One glutamate stands out on this surface: it projects from an acid-rich helix, and several heavy-chain residues of our starting antibody converge on it. It belongs to our target, a RelE/ParE family toxin of a type II toxin-antitoxin system from Pseudonocardiaceae, possibly just one domain of that protein.

The target sequence: MTYSVKVLRPARKVLEKLARAQPKHAEAIEDAIEDLAEEPRPRCGKPLTGVPGVWRIRVGGYRVCYTINDGELLVLVVTISTRDDVYQMLRRYLGQ

The starting antibody Fv: VH: QVQLQQSGSELVRPGASVKLSCKASGYTFTRYYMHWVKQRPGQGLEWIGTIHPRFGGTYYDEKFKNKATLTVDTSSSTAFMQLSSLTSEDSAVYFCTRQHVFGPPIDDKGYWGQGTLVTVSA VL: QAVVTQESALTTSPGETVTLTCRSSTGAVTEGQDANWVQEKPDHFFTGLIGDTSDRYPGVPARFSGSLIGHKAALTITGAQTEDESVYFCALYHNIRFVFGGGTKLTVL

Co-folded model of the target and the binder:
């Protein structure tokens, strides 16, 4: 069962900046995001502690945080960041 | 430079099949969905279906799931659509258009192929 | 299965603001339906204008904007120009599926 993937604008901006600076690292992150279409709950992923409904995977020094809607078959990537500020970025996107 | 180059016009008889192509260049073929769209004169656009070129997954509008078959050849960056059991209702211009698999990318220009005319005539 | 409805034709004048709308038969158009707007110029020349309801593709003039208004998707042309005379298609996108509207013929006189 294949999910659609949508990468929200804040996360897309991170990918665009990273693609200019470190294109192979950006490609690895993009591949990991696209793989969520075939398996939204990969072995390397887990629920993000303290943020209900948000999952994360790690690619290098980056955290990819996303939501899963099984009813709509949708993976929504909400942030991509280095690990230490992920809660602050999610608060801004989610409004709390 | 991004291009979607479609194959030439087809004149075919009812009951036959036709295979249309859409050759992509100037971008990473496997990172973009390929959509196919039908336009008949005086009628709007109809989405036929979509193929994910990396995984090969296909999605069809209900009207076309027994009419159209979408495939890709990633080594040639080419998408294909086969239309089967042709009737006069299949006479139309057919377009390919791409979409980034992460949704509309800010740096994309919404590229469409030039269209392929299919005429089904007895 | 949804039917997407657009005005069949609209007329405006150079410099005026015109809004095209896009309605779904299944209910209100929301952010989840990722409204897209496509312009068709003569000889089947299609250009994407707007994706994800309001995201203007690069190179699209700033006079084009997309929004949600009154449970419909909307394309607004602020300060219409004669070259904006075209057919405009709305497409609603959800779960890798599109439903196109019938298109709006815009005349600029």
């Amino acid at each position: 069962m294949t999910y659609s993937v949508k990468v929200l604008r804040p996360a897309r901006k991170v990918l665009e900046k990273l693609a200019r600076a470190q294109p192979k690292h950006a490609e690895a992150i993009e591949d990991a995001i696209e793989d969520l279409a075939e398996e939204p709950r990969p072995r390397c992923g887990k629920p993000l502690t303290g943020v209900p409904g948000v999952w994360r995977i790690r690619v290098g020094g980056y955290r990819v945080c996303y939501t899963i809607n099984d009813g709509e078959l949708l993976v929504l990537v909400v942030t991509i960041s280095t690990r230490d500020d992920v809660y602050q970025m999610l608060r801004r996107y989610l409004g709390q | 430079q991004v291009q979607l180059q479609q194959s030439g016009s087809e004149l075919v008889r009812p009951g036959a099949s036709v295979k249309l192509s859409c050759k992509a260049s100037g971008y990473t073929f496997t990172r973009y969905y390929m959509h196919w769209v039908k336009q008949r004169p005086g009628q709007g656009l109809e989405w036929i279906g979509t193929i994910h070129p990396r995984f090969g997954g296909t999605y069809y509008d209900e009207k076309f799931k027994n009419k159209a078959t979408l495939t890709v050849d990633t080594s040639s960056s080419t998408a294909f659509m086969q239309l089967s059991s042709l009737t006069s209702e299949d006479s139309a211009v057919y377009f390919c258009t791409r979409q980034h698999v992460f949704g509309p990318p800010i740096d994309d220009k919404g590229y469409w192929g030039q269209g392929t005319l299919v005429t089904v005539s007895a | 299965q949804a039917v997407v409805t657009q005005e069949s034709a609209l007329t405006t004048s150079p410099g005026e603001t015109v809004t095209l709308t896009c309605r779904s038969s299944t209910g209100a158009v929301t952010e989840g339906q990722d409204a897209n707007w496509v312009q068709e110029k003569p000889d089947h020349f299609f250009t994407g204008l707007i994706g994800d309801t309001s995201d203007r593709y690069p190179g699209v003039p700033a006079r084009f904007s997309g929004s949600l208004i009154g449970h419909k998707a909307a394309l607004t042309i602020t300060g219409a120009q004669t070259e904006d005379e075209s057919v405009y298609f709305c497409a609603l996108y959800h779960n890798i599926r599109f439903v196109f509207g019938g298109g709006t013929k815009l005349t600029v006189l």

Every structure and binding outcome here comes from computational prediction, and nothing is measured in an assay. Numbering runs sequentially along each chain. Antibody residues are marked heavy or light, and all others are the target's.

Our glutamate is Glu34. Beside its helix lie a strand containing Ser4 to Val7 and another helix bearing Arg9 and Arg12. We compare each variant with the reference, the best design so far, beginning with the starting antibody.

## Variant 1: CDR-H3

We begin with heavy K109E, reversing the charge of a lysine that has no steady contact with the target. The modelled interaction gets weaker. The glutamate finds no partner either, and heavy Phe102 loses touch with Leu15. The effect may be indirect, through loop shape or overall charge, but the contacts leave that open.

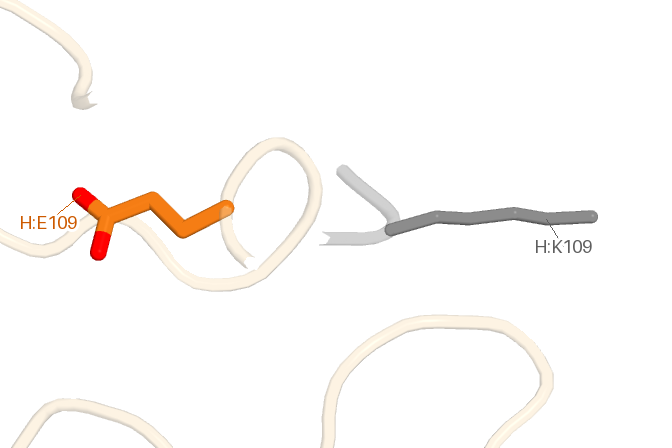
Heavy K109E, with no target residue close enough to draw; in close-ups, old side chains are gray, new ones orange and target residues blue. Throughout, dashed lines are the polar contacts of just the one model drawn; the text goes by what most predictions agree on, which may be fewer bonds.

## Variant 2: CDR-H2 and CDR-H3

Now take heavy R54K/F102D/P104E. Heavy Arg54 forms salt bridges with Asp31, Glu34 and Asp35. Heavy Phe102 rests against Val7, Leu15, Glu30, Ile33 and Glu34, with a backbone hydrogen bond to Val7, while the backbone of heavy Pro104 bonds to Arg12.

Predicted affinity falls sharply, and no reliable binding arrangement emerges. Putting aspartate into a partly hydrophobic patch flanked by glutamates is probably costly, though we cannot separate the edits.

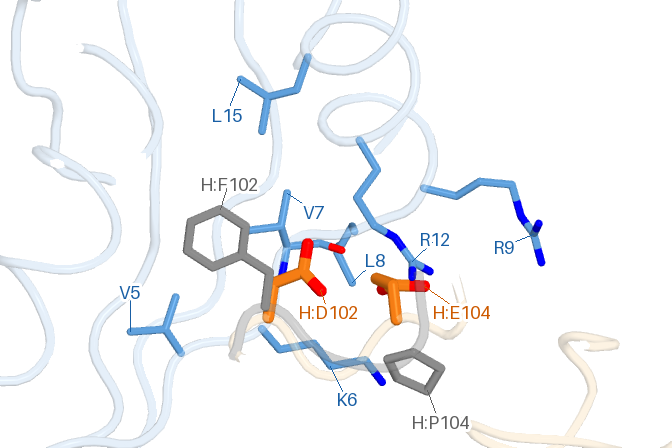
Heavy F102D/P104E laid onto the reference pose, with target Val7, Arg12 and Leu15 among the residues drawn.

## Variant 3: CDR-H2 and CDR-L2

Here we combine heavy F55L/G57A with light S54N. Heavy Phe55 lies against Glu34 and Glu38; the glycine and serine have no lasting contacts. The combination is predicted to be very harmful. With the antibody's placement now uncertain, we have no trustworthy contacts to explain why.

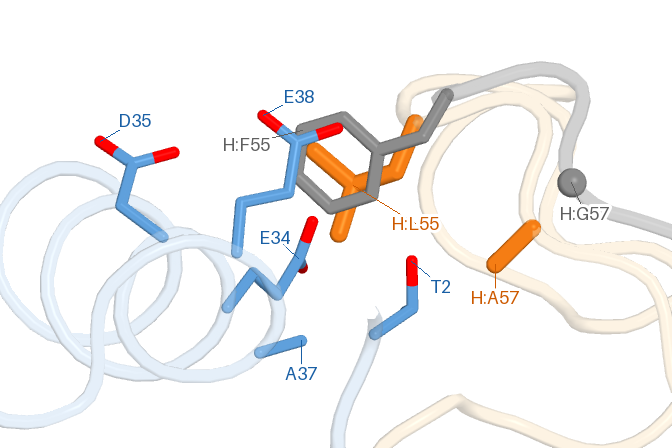
Heavy F55L/G57A with target Thr2, Glu34, Asp35, Ala37 and Glu38.

## Variant 4: Two tyrosines and an asparagine

Next come heavy Y33L/Y59I and light N95R. Heavy Tyr33 grazes Ser4, heavy Tyr59 grazes Thr2, and light Asn95 brushes Ser4, Glu72 and Leu73.

The modelled interaction gets much weaker. Neither new heavy side chain holds a contact. Light Arg95 leans on Glu72 and light Ile96 reaches Leu73, but light His94 loses its hydrogen bond to Glu72. Perhaps these peripheral residues help position their neighbours.

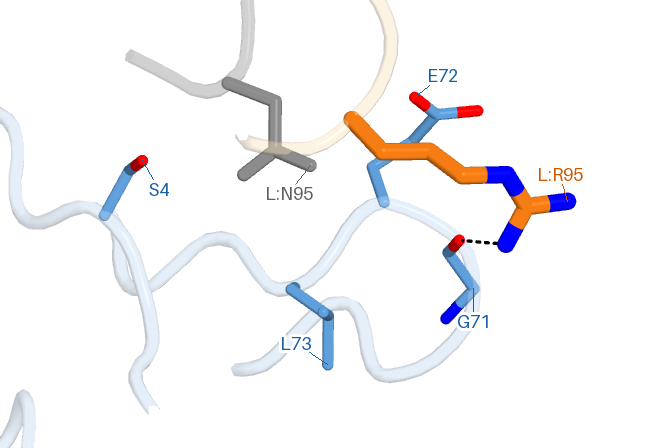
Light N95R with target Ser4, Gly71, Glu72 and Leu73.

## Variant 5: An arginine, a valine and an isoleucine

Consider heavy R31K/V101L with light I96N. Heavy Arg31 lies along Glu30 and pairs with Asp31 and Glu34, heavy Val101 touches Glu34, and light Ile96 touches Ser4.

Predicted affinity falls. Heavy Lys31 keeps the salt bridges but leaves Glu30, and heavy Leu101 still meets Glu34. Light Asn96 hydrogen-bonds to Ser4 and the Glu72 backbone, and heavy Tyr59 gains bonds to the target backbone. However, light Asp34 loses Lys6 and light His94 loses Glu72. New hydrogen bonds must repay the cost of displacing water, and these may not cover the losses.

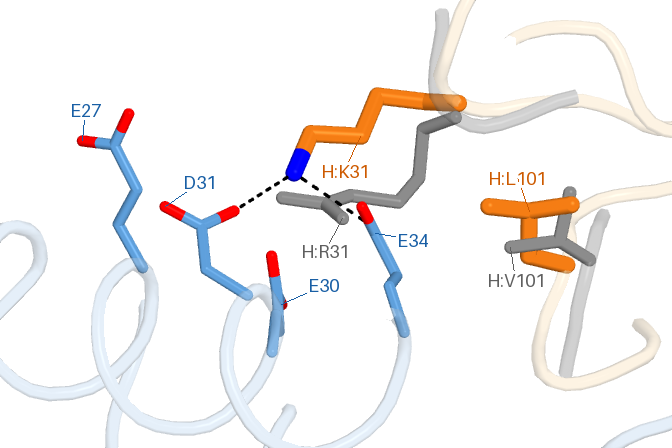
Heavy R31K/V101L with target Glu27, Glu30, Asp31 and Glu34.

## Variant 6: CDR-H2, CDR-H3 and CDR-L3

This variant carries heavy F55L/V101P and light H94G. Both original heavy residues contact Glu34, heavy Phe55 also reaches Glu38, and light His94 hydrogen-bonds to Glu72.

These edits are predicted to weaken binding greatly. Heavy Leu55 keeps only Glu34, heavy Pro101 just skims the target, and light Gly94 makes no steady contact. The CDR-H3 backbone bonds to Val7 and Arg12 also disappear. Proline restricts backbone geometry, so a distorted loop is one plausible cause.

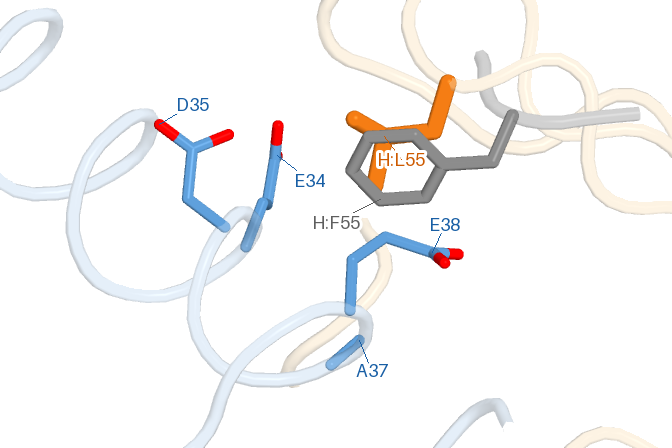
Heavy F55L with target Glu34, Asp35, Ala37 and Glu38.

## Variant 7: CDR-H1

What about heavy Y33H alone, at the tyrosine that grazes Ser4? It is predicted to be harmless, with no real gain. The histidine has no steady contact, suggesting that the tyrosine's faint touch contributes little. We keep the starting design.

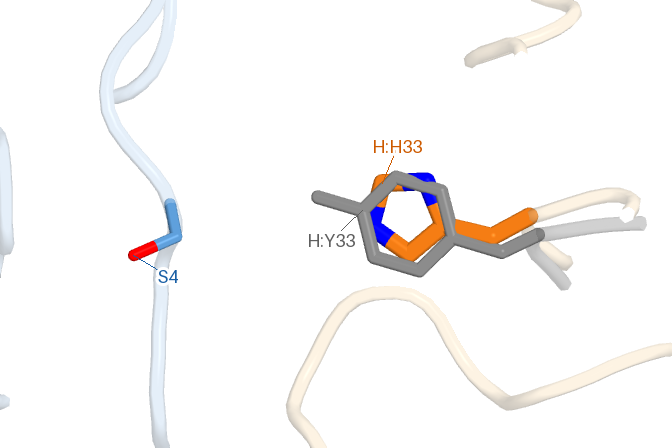
Heavy Y33H with target Ser4.

## Variant 8: A glycine, a proline and an isoleucine

We turn to heavy G57L/P104I with light I96F. Heavy Gly57 has no regular partner, heavy Pro104 bonds to Arg12 through its backbone, and light Ile96 touches Ser4.

Predicted affinity rises, and this becomes the reference. The pose shifts: heavy Leu57 meets Ser4, heavy Ile104 settles against Arg12, Leu15 and Glu16, and light Phe96 covers Ser4, Val5 and Leu74. Heavy Tyr59 gains a hydrogen bond to Ser4, and light Asp52 a salt bridge to Arg9, while heavy Arg54 gives up Asp31 and Glu34. Burying more nonpolar surface probably outweighs that loss, although no single edit can claim the credit.

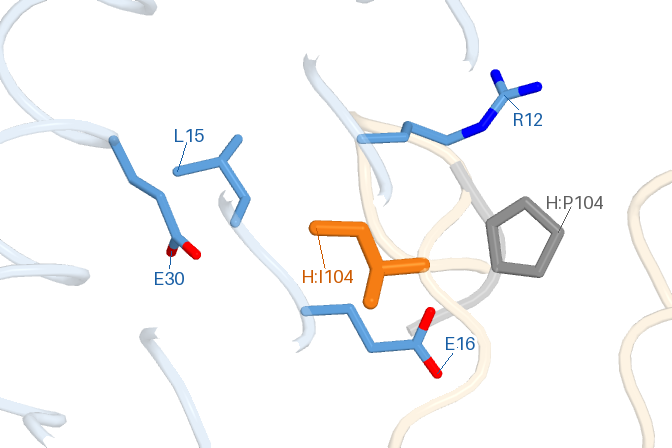
Heavy P104I, with the old binder laid onto the new pose, beside target Arg12, Leu15, Glu16 and Glu30.

## Variant 9: CDR-H1, CDR-H2 and CDR-L1

On this new reference we try heavy R31Y/F55K and light D34T. Heavy Arg31 now pairs with Glu30 and Asp31, heavy Phe55 covers Thr2, Glu34, Ala37 and Glu38, and light Asp34 has no steady partner.

The set is predicted to be very harmful, leaving no dependable pose. Tyrosine cannot replace the arginine's charge, and lysine may cover the surface less well than a ring; either could contribute.

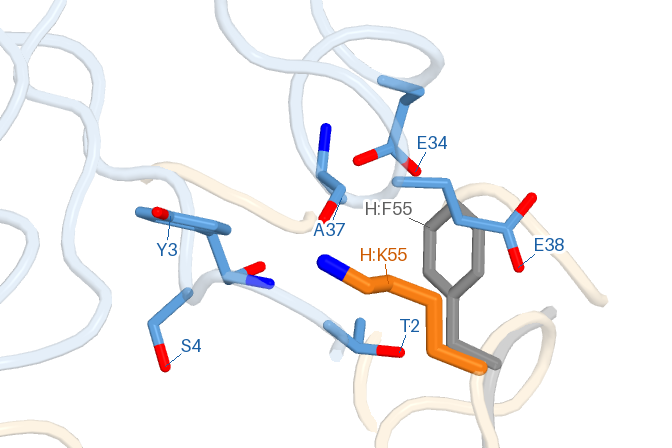
Heavy F55K laid onto the reference pose, with target Thr2, Glu34, Ala37 and Glu38 among the residues drawn.

## Variant 10: The CDR-H3 phenylalanine

Heavy F102L changes the residue nestled among Val7, Glu30, Ile33 and Glu34. The modelled interaction gets stronger, and we carry the edit forward.

Leucine keeps the same partners, while heavy Arg31 gains a salt bridge to Glu27 and heavy His100 a hydrogen bond to Glu30. A smaller side chain that is still hydrophobic may let the surrounding loops seat better against the helix.

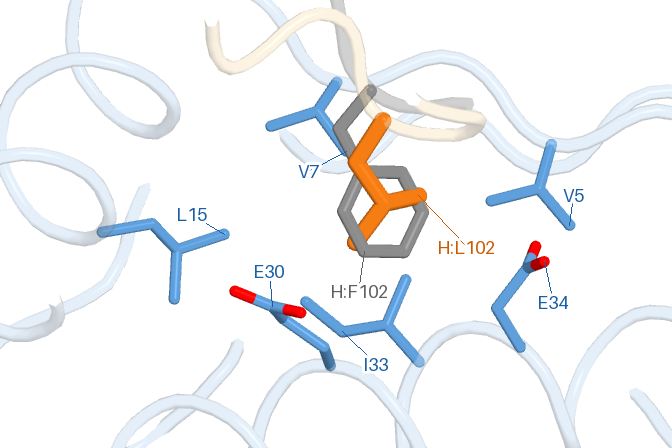
Heavy F102L with target Val5, Val7, Leu15, Glu30, Ile33 and Glu34.

## Variant 11: The CDR-H2 arginine

Heavy R54H replaces an arginine whose remaining salt bridge is to Asp35. Predicted affinity drops steeply, and the antibody has no convincing placement. Since this is a lone edit, we can pin the loss on it. Histidine is shorter and mostly neutral at physiological pH, so it probably supplies neither the reach nor the charge this acidic helix favors.

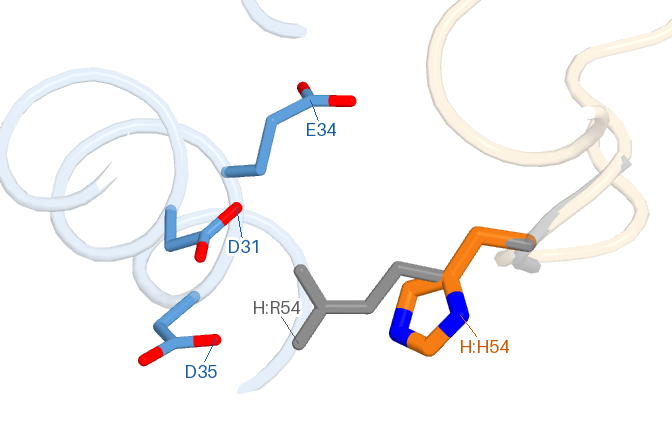
Heavy R54H laid onto the reference pose, with target Asp31, Glu34 and Asp35.

## Variant 12: The CDR-H2 phenylalanine

Now heavy F55L appears by itself, replacing the ring over Thr2, Glu34, Ala37 and Glu38. The modelled interaction is essentially unchanged, so the reference stands. Leucine keeps those partners except Glu34, and heavy Ile106 picks up Glu16. In this pose, an aliphatic side chain seems to serve as well as an aromatic one.

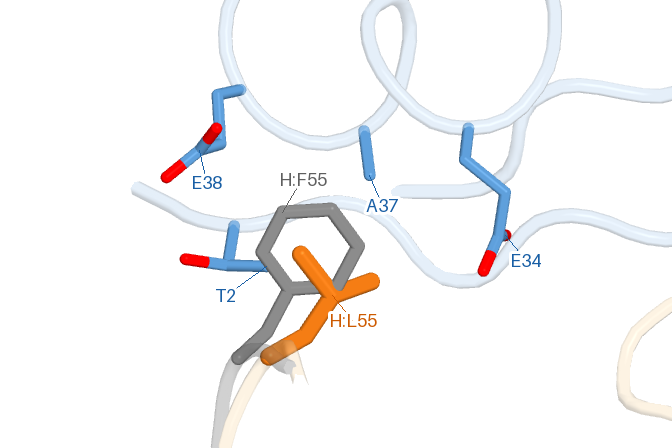
Heavy F55L with target Thr2, Glu34, Ala37 and Glu38.

## Variant 13: A CDR-H3 glycine

Heavy G110N adds a side chain where glycine has no steady target contact. It is predicted to be harmless but no improvement, and we leave it behind. The asparagine also stays clear of the target, which probably explains the tolerance, though light Phe96 gains a contact with Lys6.

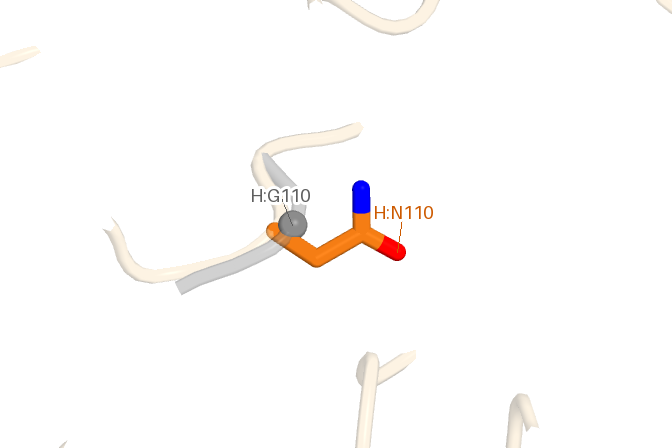
Heavy G110N, with no target residue close enough to draw.

## Variant 14: Across the heavy loops

In heavy Y33V/R54Q/P105F, the outgoing tyrosine brushes Val5, the arginine pairs with Asp35, and the proline brushes Glu16. The modelled interaction becomes far weaker, with no credible pose. Glutamine can hydrogen-bond but carries no charge, which fits the result with histidine there, although the other edits may add to the damage.

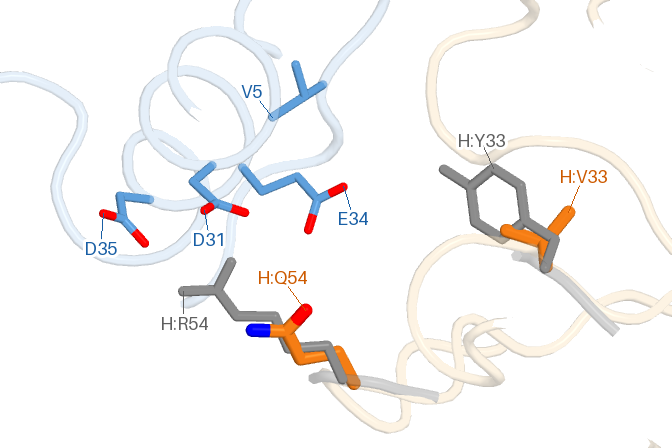
Heavy Y33V/R54Q with target Val5, Asp31, Glu34 and Asp35.

## Variant 15: The second loop of each chain

Next we pair heavy H52K/R54N with light S54W. Heavy His52 hydrogen-bonds to Glu34, heavy Arg54 pairs with Asp35, and light Ser54 hydrogen-bonds to Arg9.

This is predicted to weaken binding severely, and the pose is unresolved. The new lysine does not rescue the variant, perhaps because a charge must be precisely placed. The bulky tryptophan is another suspect.

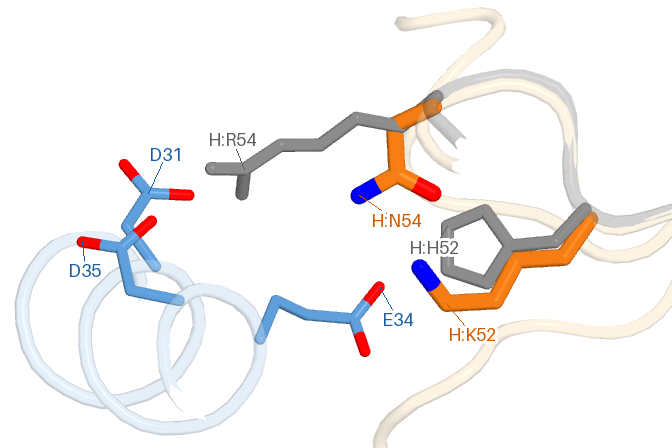
Heavy H52K/R54N laid onto the reference pose, with target Asp31, Glu34 and Asp35.

## Variant 16: Two arginines and a tyrosine

Heavy R31M/R54H/Y59I touches both ends of the acidic stretch. Heavy Arg31 pairs with Glu27, Glu30 and Asp31, heavy Arg54 with Asp35, and heavy Tyr59 hydrogen-bonds to Ser4.

Predicted affinity falls a long way, again without a trustworthy pose. Heavy R54H does that alone, so we learn little about its companions.

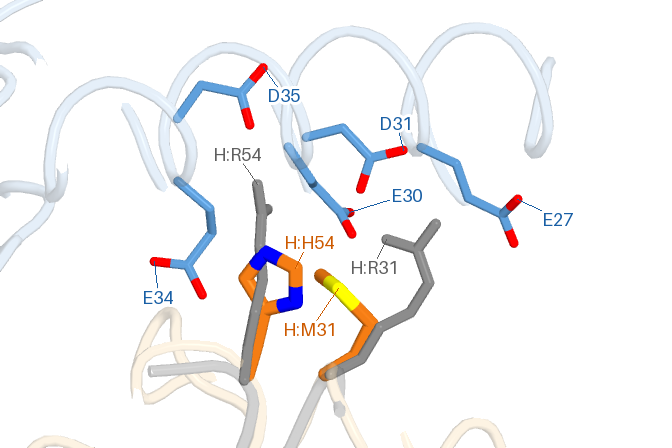
Heavy R31M/R54H laid onto the reference pose, with target Glu27, Glu30, Asp31, Glu34 and Asp35.

## Variant 17: CDR-H2, CDR-H3 and CDR-L1

Here heavy F55L/I106V joins light Q33Y. Heavy Phe55 covers Thr2, Glu34, Ala37 and Glu38, heavy Ile106 rests on Ala19 and Arg20, and light Gln33 has no steady contact.

The combination is predicted to be helpful and becomes the reference. Heavy Leu55 again lets go of Glu34, which heavy Arg54 now leans against. Heavy Val106 only grazes Glu16 and Ala19, and light Tyr33 has no lasting partner. Since heavy F55L alone is neutral, the gain presumably involves the other edits, but the contacts do not explain it well.

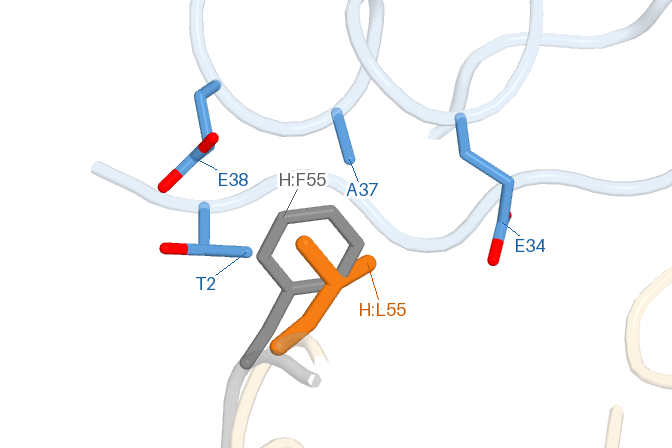
Heavy F55L beside target Thr2, Glu34, Ala37 and Glu38.

## What the target wants

Variant 17 is our best design overall, carrying heavy F55L/G57L/F102L/P104I/I106V and light Q33Y/I96F. Its interface is confidently modelled, and its predicted binding is far stronger than at the start.

The final sequence: VH: QVQLQQSGSELVRPGASVKLSCKASGYTFTRYYMHWVKQRPGQGLEWIGTIHPRLGLTYYDEKFKNKATLTVDTSSSTAFMQLSSLTSEDSAVYFCTRQHVLGIPVDDKGYWGQGTLVTVSA VL: QAVVTQESALTTSPGETVTLTCRSSTGAVTEGYDANWVQEKPDHFFTGLIGDTSDRYPGVPARFSGSLIGHKAALTITGAQTEDESVYFCALYHNFRFVFGGGTKLTVL

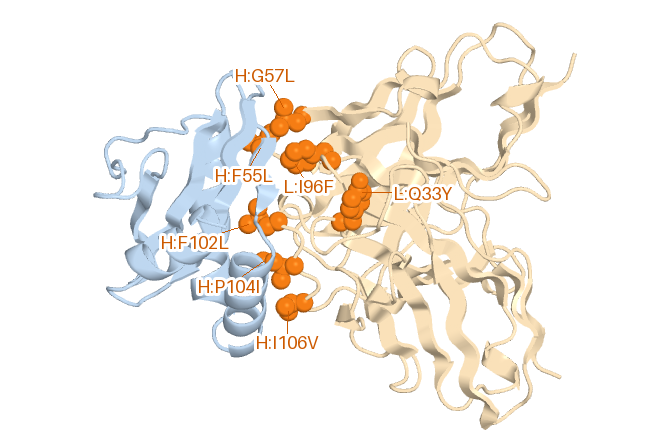
The whole final complex, with the target pale blue, the binder pale orange and side chains that differ from the start as orange spheres.

The predictions favor matching charges around a hydrophobic centre. On the acidic helix, keep heavy Arg54 facing Asp35, the best-supported requirement, and heavy Arg31 facing Glu27, Glu30 and Asp31. Heavy His52 and His100 add hydrogen bonds to Glu34 and Glu30. On the basic side, light Asp52 and Asp55 between them engage Arg9, Arg12 and Lys13.

In the centre, the predictions prefer leucine to phenylalanine at heavy 102, against Val7 and Ile33. They also favor, as a group, heavy Leu57 near Thr2, heavy Ile104 on Leu15, and light Phe96 over Val5 and Leu74. Heavy 55 accepts either leucine or phenylalanine.

Avoid replacing heavy Arg54 or making heavy 109 acidic. On the less certain evidence of combined edits, also avoid acids at heavy 102 and 104, proline at heavy 101, and the loss of heavy Arg31.